The nanobody covers a surface of its target, an FHA domain-containing protein, where strands bearing aromatic and aliphatic side chains are flanked by loops rich in acidic residues. All structures and outcomes here come from computation, and none has been measured.

Target sequence: MSVTFVMEFSDGQRVESSGSGVVGRNPVVHTPGTEFDDPASVELITVADDAKSVSRTHLAFGRYDDVFWVMDLGSANGTTITYPGEGTFACDPNTRHEVDPGSIVRFGNSSFVLSRR

Starting nanobody: QVQLQESGGGLVQAGGSLRLSCTTSGFTSDILALSWFRQAPGEEREFVGEIDLILRTTRYADSVKGRFTISRDNAKNTFYLQMNSLKTEDTAVYYCARPAPLRVPSYDVEGYDPWGQGTQVTVSS

Numbering runs sequentially along each chain, not by an antibody scheme. Each candidate mutates the template, meaning the best binder so far, and is compared with it.

The first candidate puts glycine in place of Asp108, a CDR3 residue with no lasting target contact. The mutation makes the nanobody a better predicted binder and enters the template. Gly108 only grazes the target's Asp92, so the benefit may come from removing a negative charge near another.

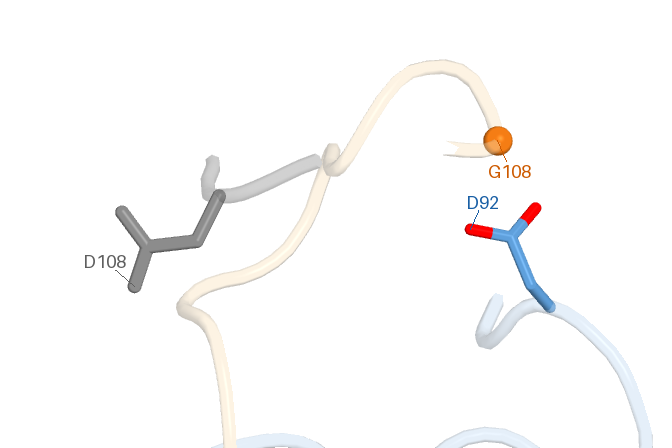
Glycine (orange) in place of Asp108 (gray) beside target Asp92 (blue), with the old binder overlaid on the new pose. Dashes in these pictures mark polar contacts in a single prediction; the text follows the consensus of the predictions, so the two can differ.

The next has tyrosine in place of Ile54 in CDR2 and arginine in place of Pro101 in CDR3. Ile54 lies against target Ser20, Val42 and Trp69, and Pro101 against target Tyr64, Trp69, Arg96, His97 and Glu98. Together they shift predicted binding very unfavorably. No reliable complex emerges, so crowding by either larger side chain is only a possibility.

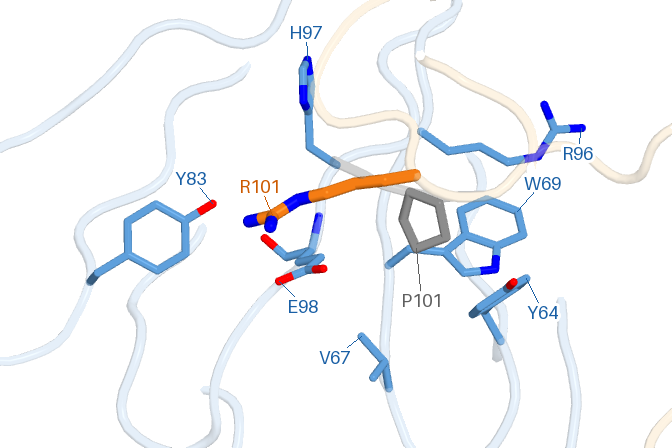
Arginine in place of Pro101, overlaid on the template's pose near target Tyr64, Trp69 and Arg96.

Histidine in place of Ile54 comes with serine in place of CDR3's Leu102, whose backbone hydrogen-bonds to target Arg96, His97 and Glu98. The pair produces much looser modelled binding. Ser102 keeps those bonds, while His54 hydrogen-bonds to target Ser20 but leaves Val42 and Trp69. Lost hydrophobic contact is a plausible cause, though neither mutation is isolated.

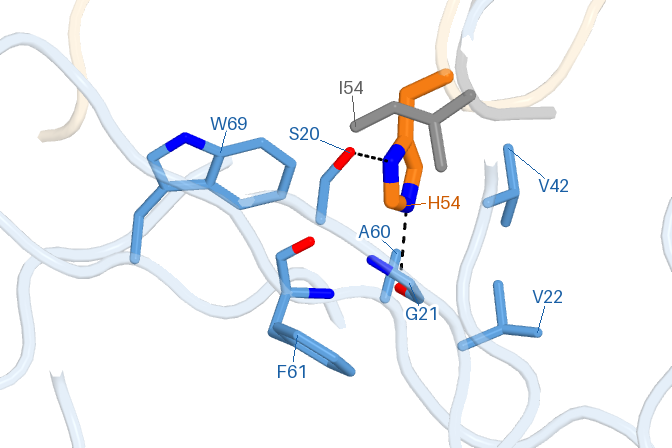
Histidine in place of Ile54, with target Ser20, Val42 and Trp69.

Leucine in place of Ile54, at that same patch, is paired with isoleucine in place of Leu34, a CDR1 residue without a steady target partner. The predicted consequence is strengthened binding, and both are carried forward. Leu54 meets target Ser20 and Val42, while Ile34 stays off the interface. The binder's Leu53 and Gly108 gain backbone hydrogen bonds to target Ala40 and Asp92, respectively, suggesting that the loops seat better.

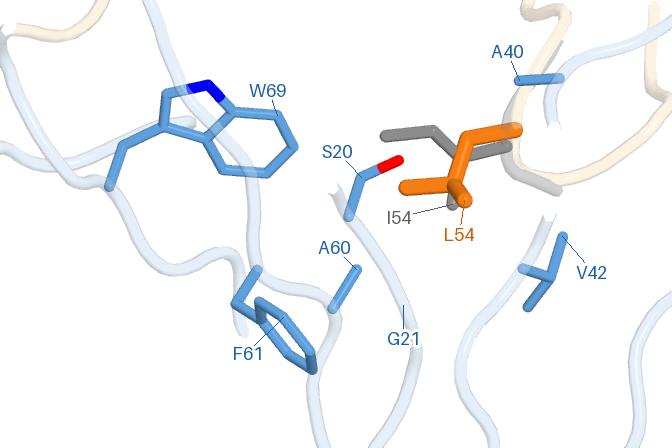
Leucine in place of Ile54, with target Ser20, Ala40 and Val42.

Tyrosine in place of Leu55, which rests on target Leu73, accompanies histidine in place of Pro101, beside target Tyr64 and Trp69. Relative to the template, this is a far poorer predicted binder. Its placement is too uncertain to read contacts from, although either aromatic ring might be too bulky for its site.

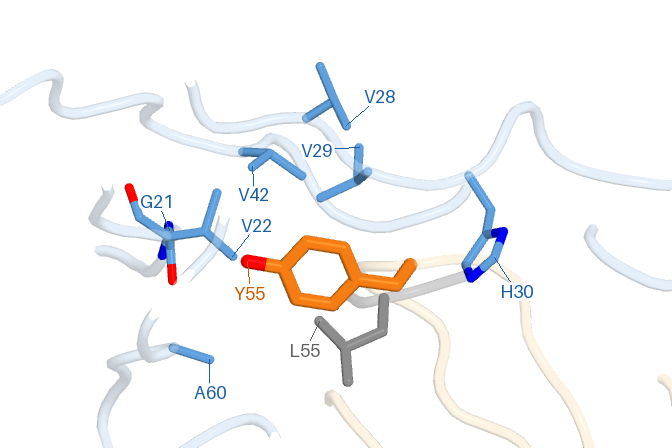
Tyrosine in place of Leu55, overlaid on the template's pose near target Val22, Val29 and His30.

Another candidate has tyrosine in place of Leu54, which touches target Ser20 and Val42, and glutamate in place of Thr58, which skims target Glu35 and Phe36. Computed binding shifts sharply for the worse. Tyr54 keeps only Ser20, and its CDR2 neighbors lose contacts with target Ala40, Leu73 and His30. The ring may displace the loop, or the acidic surroundings may repel Glu58.

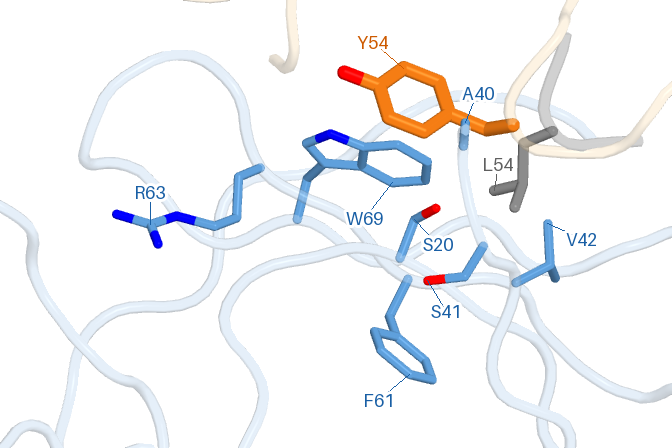
Tyrosine in place of Leu54, with target Ser20, Val42 and Trp69.

In CDR3, arginine in place of the backbone-bonded Leu102 joins serine in place of Val104, which nestles among target Ile81, Tyr83, Phe89 and His97. They produce far looser predicted binding. Arg102 forms a salt bridge with target Asp92, which loses its bond to the binder's Gly108. Ser104 hydrogen-bonds to His97 but gives up Ile81 and Tyr83. The new polar contacts apparently fail to repay those losses, and either mutation could be responsible.

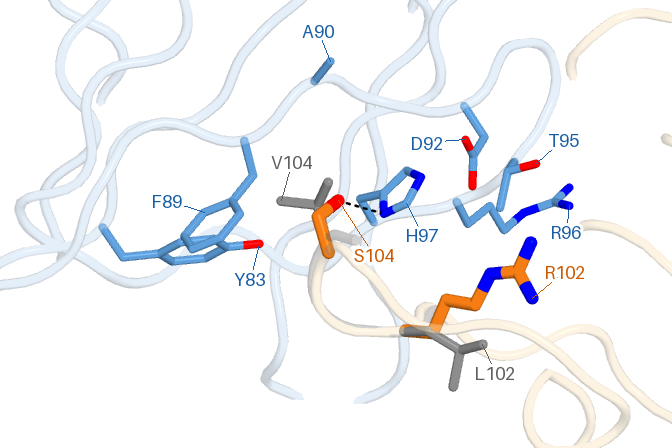
Serine in place of Val104 and arginine in place of Leu102, with target Tyr83, Phe89, Asp92 and His97.

Alanine in place of Val104, in that same cluster, comes with asparagine in place of Gly108, whose backbone bonds to target Asp92. The expected consequence is preserved binding, and the template stands. Ala104 retains the backbone bond to target Tyr83 and the contact with His97, and uncharged Asn108 keeps the Asp92 bond. Those bonds may matter more than valine's bulk.

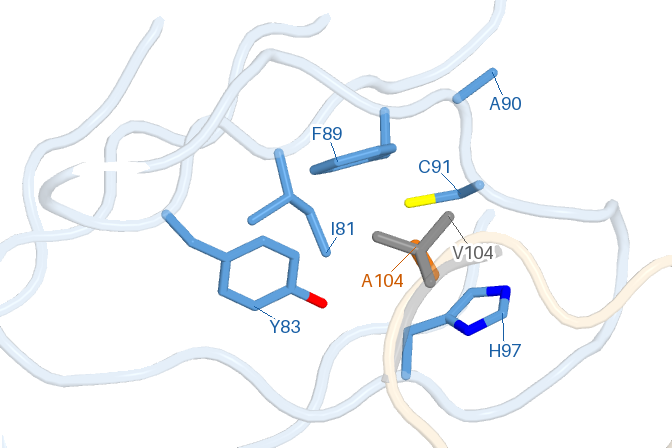
Alanine in place of Val104, with target Ile81, Tyr83, Phe89 and His97.

Serine in place of Thr57 removes a methyl group from a CDR2 residue touching target His30. The result is a roughly equivalent predicted binder, which is not adopted. Ser57 only brushes target His30 and Phe36, suggesting that the closer contact contributes little.

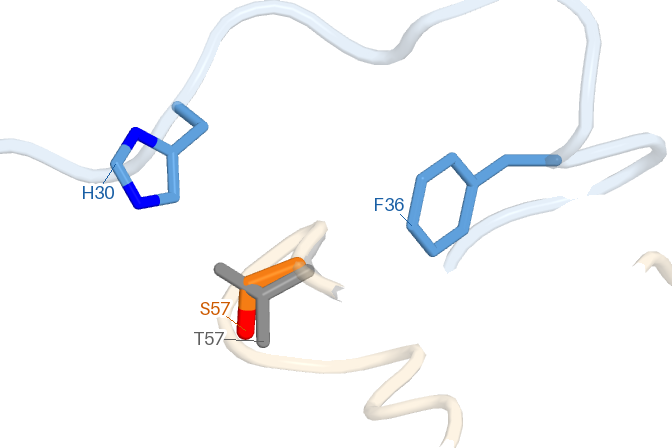
Serine in place of Thr57, with target His30 and Phe36.

Glycine in place of Leu55 removes the side chain that meets target Leu73. Placed in the template, it shifts modelled binding very unfavorably. Gly55 hardly reaches target Met71 and Leu73, and CDR2 rearranges its contacts, losing the backbone bond to target Ala40. Leucine probably both covers a hydrophobic patch and steadies the loop.

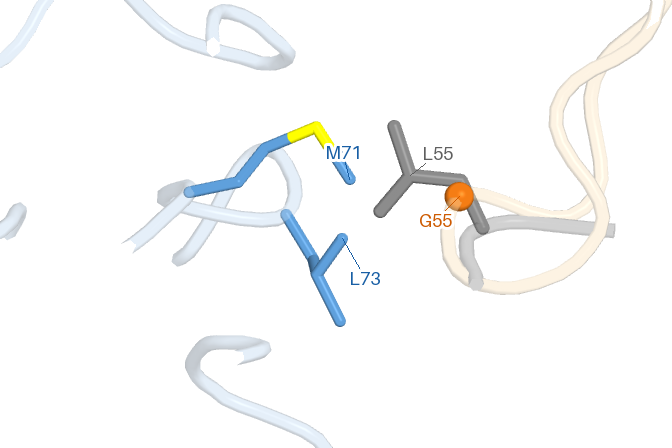
Glycine in place of Leu55 near target Met71 and Leu73, with the old binder overlaid on the new pose.

Asparagine in place of Tyr107 alters a CDR3 residue at the fringe of target Asp92. It produces about equivalent computed binding, and the template keeps tyrosine. Asn107 is just as peripheral, so the ring appears dispensable.

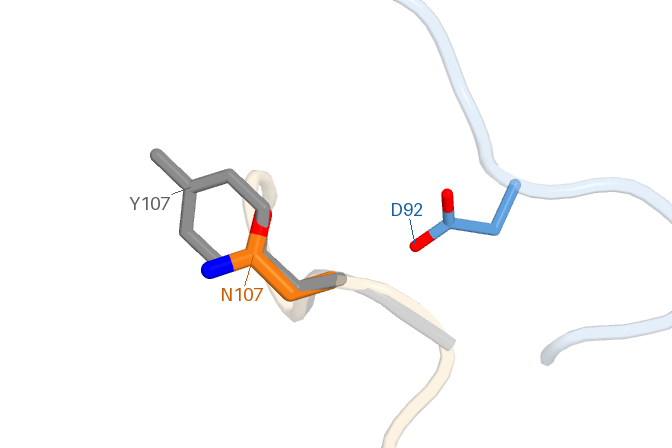
Asparagine in place of Tyr107, with target Asp92.

Lysine in place of Pro99, which leans on target Arg96, is combined with threonine in place of Asp113, whose backbone and side chain both hydrogen-bond to target Tyr64. The predicted consequence is weakened binding. Lys99 brings a positive charge close to Arg96, and Thr113 keeps only the backbone bond. Repulsion, the missing bond or both could account for the decline.

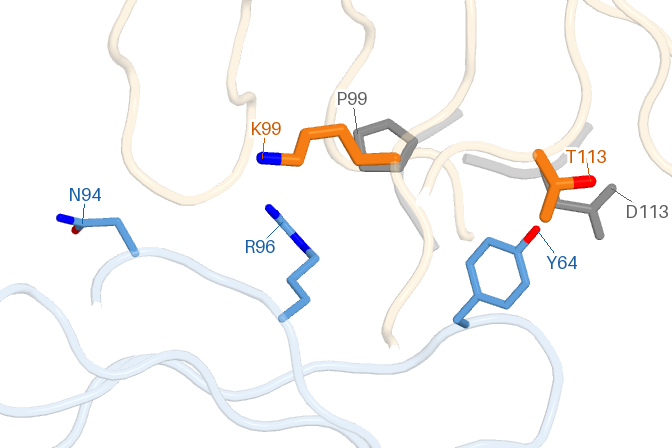
Lysine in place of Pro99 and threonine in place of Asp113, with target Tyr64 and Arg96.

Serine in place of Leu32, a CDR1 residue in faint contact with target Ser20, Ala40, Arg63 and Trp69, accompanies alanine in place of Val104, beside target Tyr83 and Phe89. The pair makes a better predicted binder and becomes the template. Ser32 hydrogen-bonds to target Arg96, the binder's Asp30 reaches target Arg63, and Ala104 behaves as before, although the bond to target Ala40 is lost. Alanine's earlier appearance in a neutral pair points toward serine as the source of the gain, without isolating it.

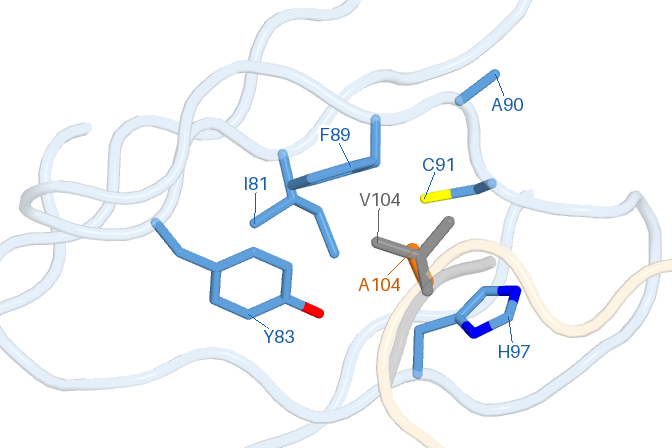
Alanine in place of Val104, with target Tyr83, Phe89 and His97.

Next come tryptophan in place of Leu53, which contacts target Phe36, and valine in place of Arg56, which lies along target Val29, His30, Pro32 and Phe36 and hydrogen-bonds to the Ala40 backbone. They shift expected binding unfavorably. The nonpolar contacts persist, but valine cannot make that hydrogen bond, and the binder's Ser32 loses its bond to target Arg96. Those losses, or tryptophan's bulk, may be the cause.

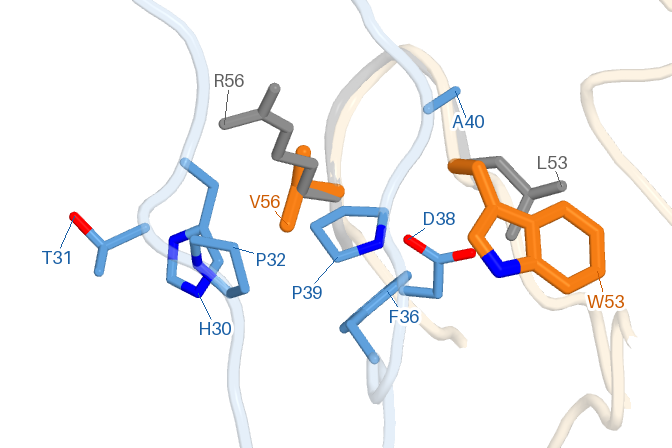
Valine in place of Arg56 and tryptophan in place of Leu53, with target His30, Pro32, Phe36 and Ala40.

Lysine in place of Leu54, now against target Ser20, Gly21 and Val42, comes with aspartate in place of Leu102, bonded along target Arg96 to Glu98. They produce much looser predicted binding, and the model finds no dependable arrangement. Burying a charge at either site could be costly, but there are no contacts to confirm this.

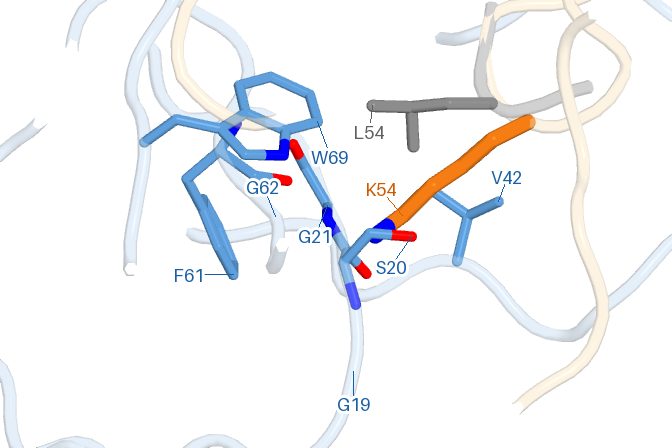
Lysine in place of Leu54, overlaid on the template's pose near target Ser20, Val42 and Trp69.

Glutamate in place of Leu55 changes a residue that touches target Leu73 and now bonds through its backbone to target His30. The computed consequence is weakened binding. Glu55 still reaches Leu73 and keeps backbone pairing with His30, so its carbon chain may partly stand in for leucine while its charge suits the hydrophobic patch poorly.

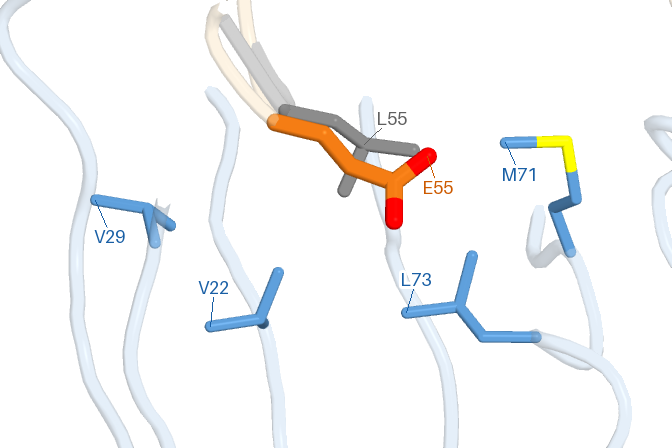
Glutamate in place of Leu55, with target Val22, Val29, Met71 and Leu73.

Alanine in place of Pro114 affects a CDR3 residue that only skirts target Tyr64. Relative to the template, it makes a poorer predicted binder. Ala114 has no persistent target contact, and the binder's Asp113 loses its backbone bond to Tyr64. Proline likely holds that neighbor in position.

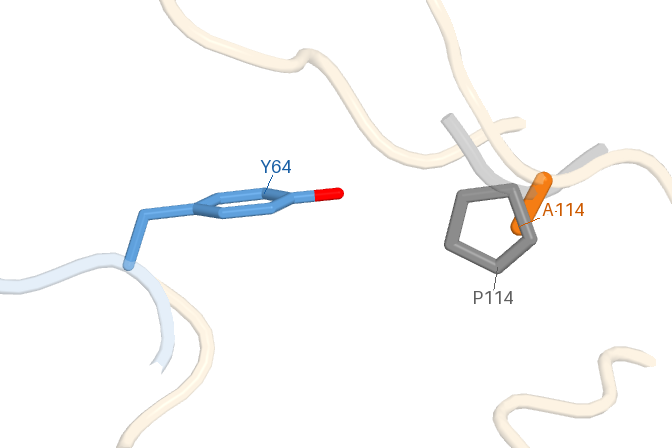
Alanine in place of Pro114, with target Tyr64.

The best design overall carries serine in place of Leu32, isoleucine in place of Leu34, leucine in place of Ile54, alanine in place of Val104 and glycine in place of Asp108. Its predicted binding is far better than that of the start, and its interface is modelled with confidence.

Final nanobody: QVQLQESGGGLVQAGGSLRLSCTTSGFTSDISAISWFRQAPGEEREFVGEIDLLLRTTRYADSVKGRFTISRDNAKNTFYLQMNSLKTEDTAVYYCARPAPLRAPSYGVEGYDPWGQGTQVTVSS

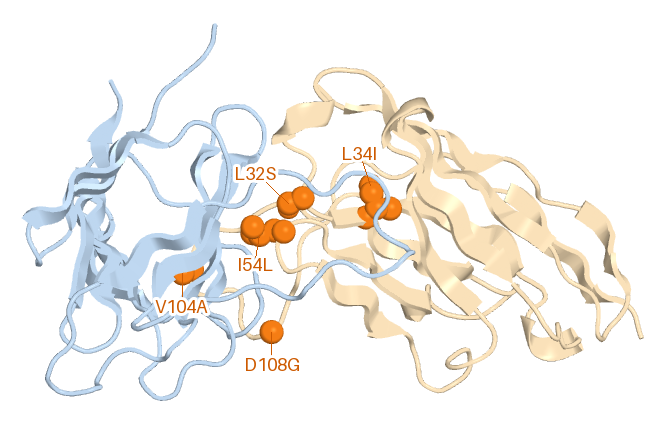
The whole final complex, with the target pale blue, the binder pale orange and side chains that differ from the start as orange spheres.

The predictions favor a binder that holds this target with both CDR2 and CDR3. In CDR2, they favor leucine at 54, against target Ser20 and Val42, and at 55, against target Leu73. Alongside these, the binder's Leu53 and Arg56 cover target Phe36, and its Asp52 and small, polar CDR1 residue Ser32 engage target Arg96. In CDR3, they favor compact Pro101 against target Tyr64 and Trp69, Leu102 with its backbone paired to target Arg96 and Glu98, valine or alanine at 104 by target Tyr83, and Asp113, backed by Pro114, at target Tyr64. Binder positions 57 and 107 tolerate smaller polar residues.

The clearest things to avoid in the binder are glycine or glutamate at 55, aspartate at 108 and alanine at 114. With less certainty, because the evidence comes from paired mutations, the predictions also disfavor aromatic or charged residues at 54, bulky ones at 101, polar or charged ones at 102, and a positive charge at 99 beside the target's Arg96.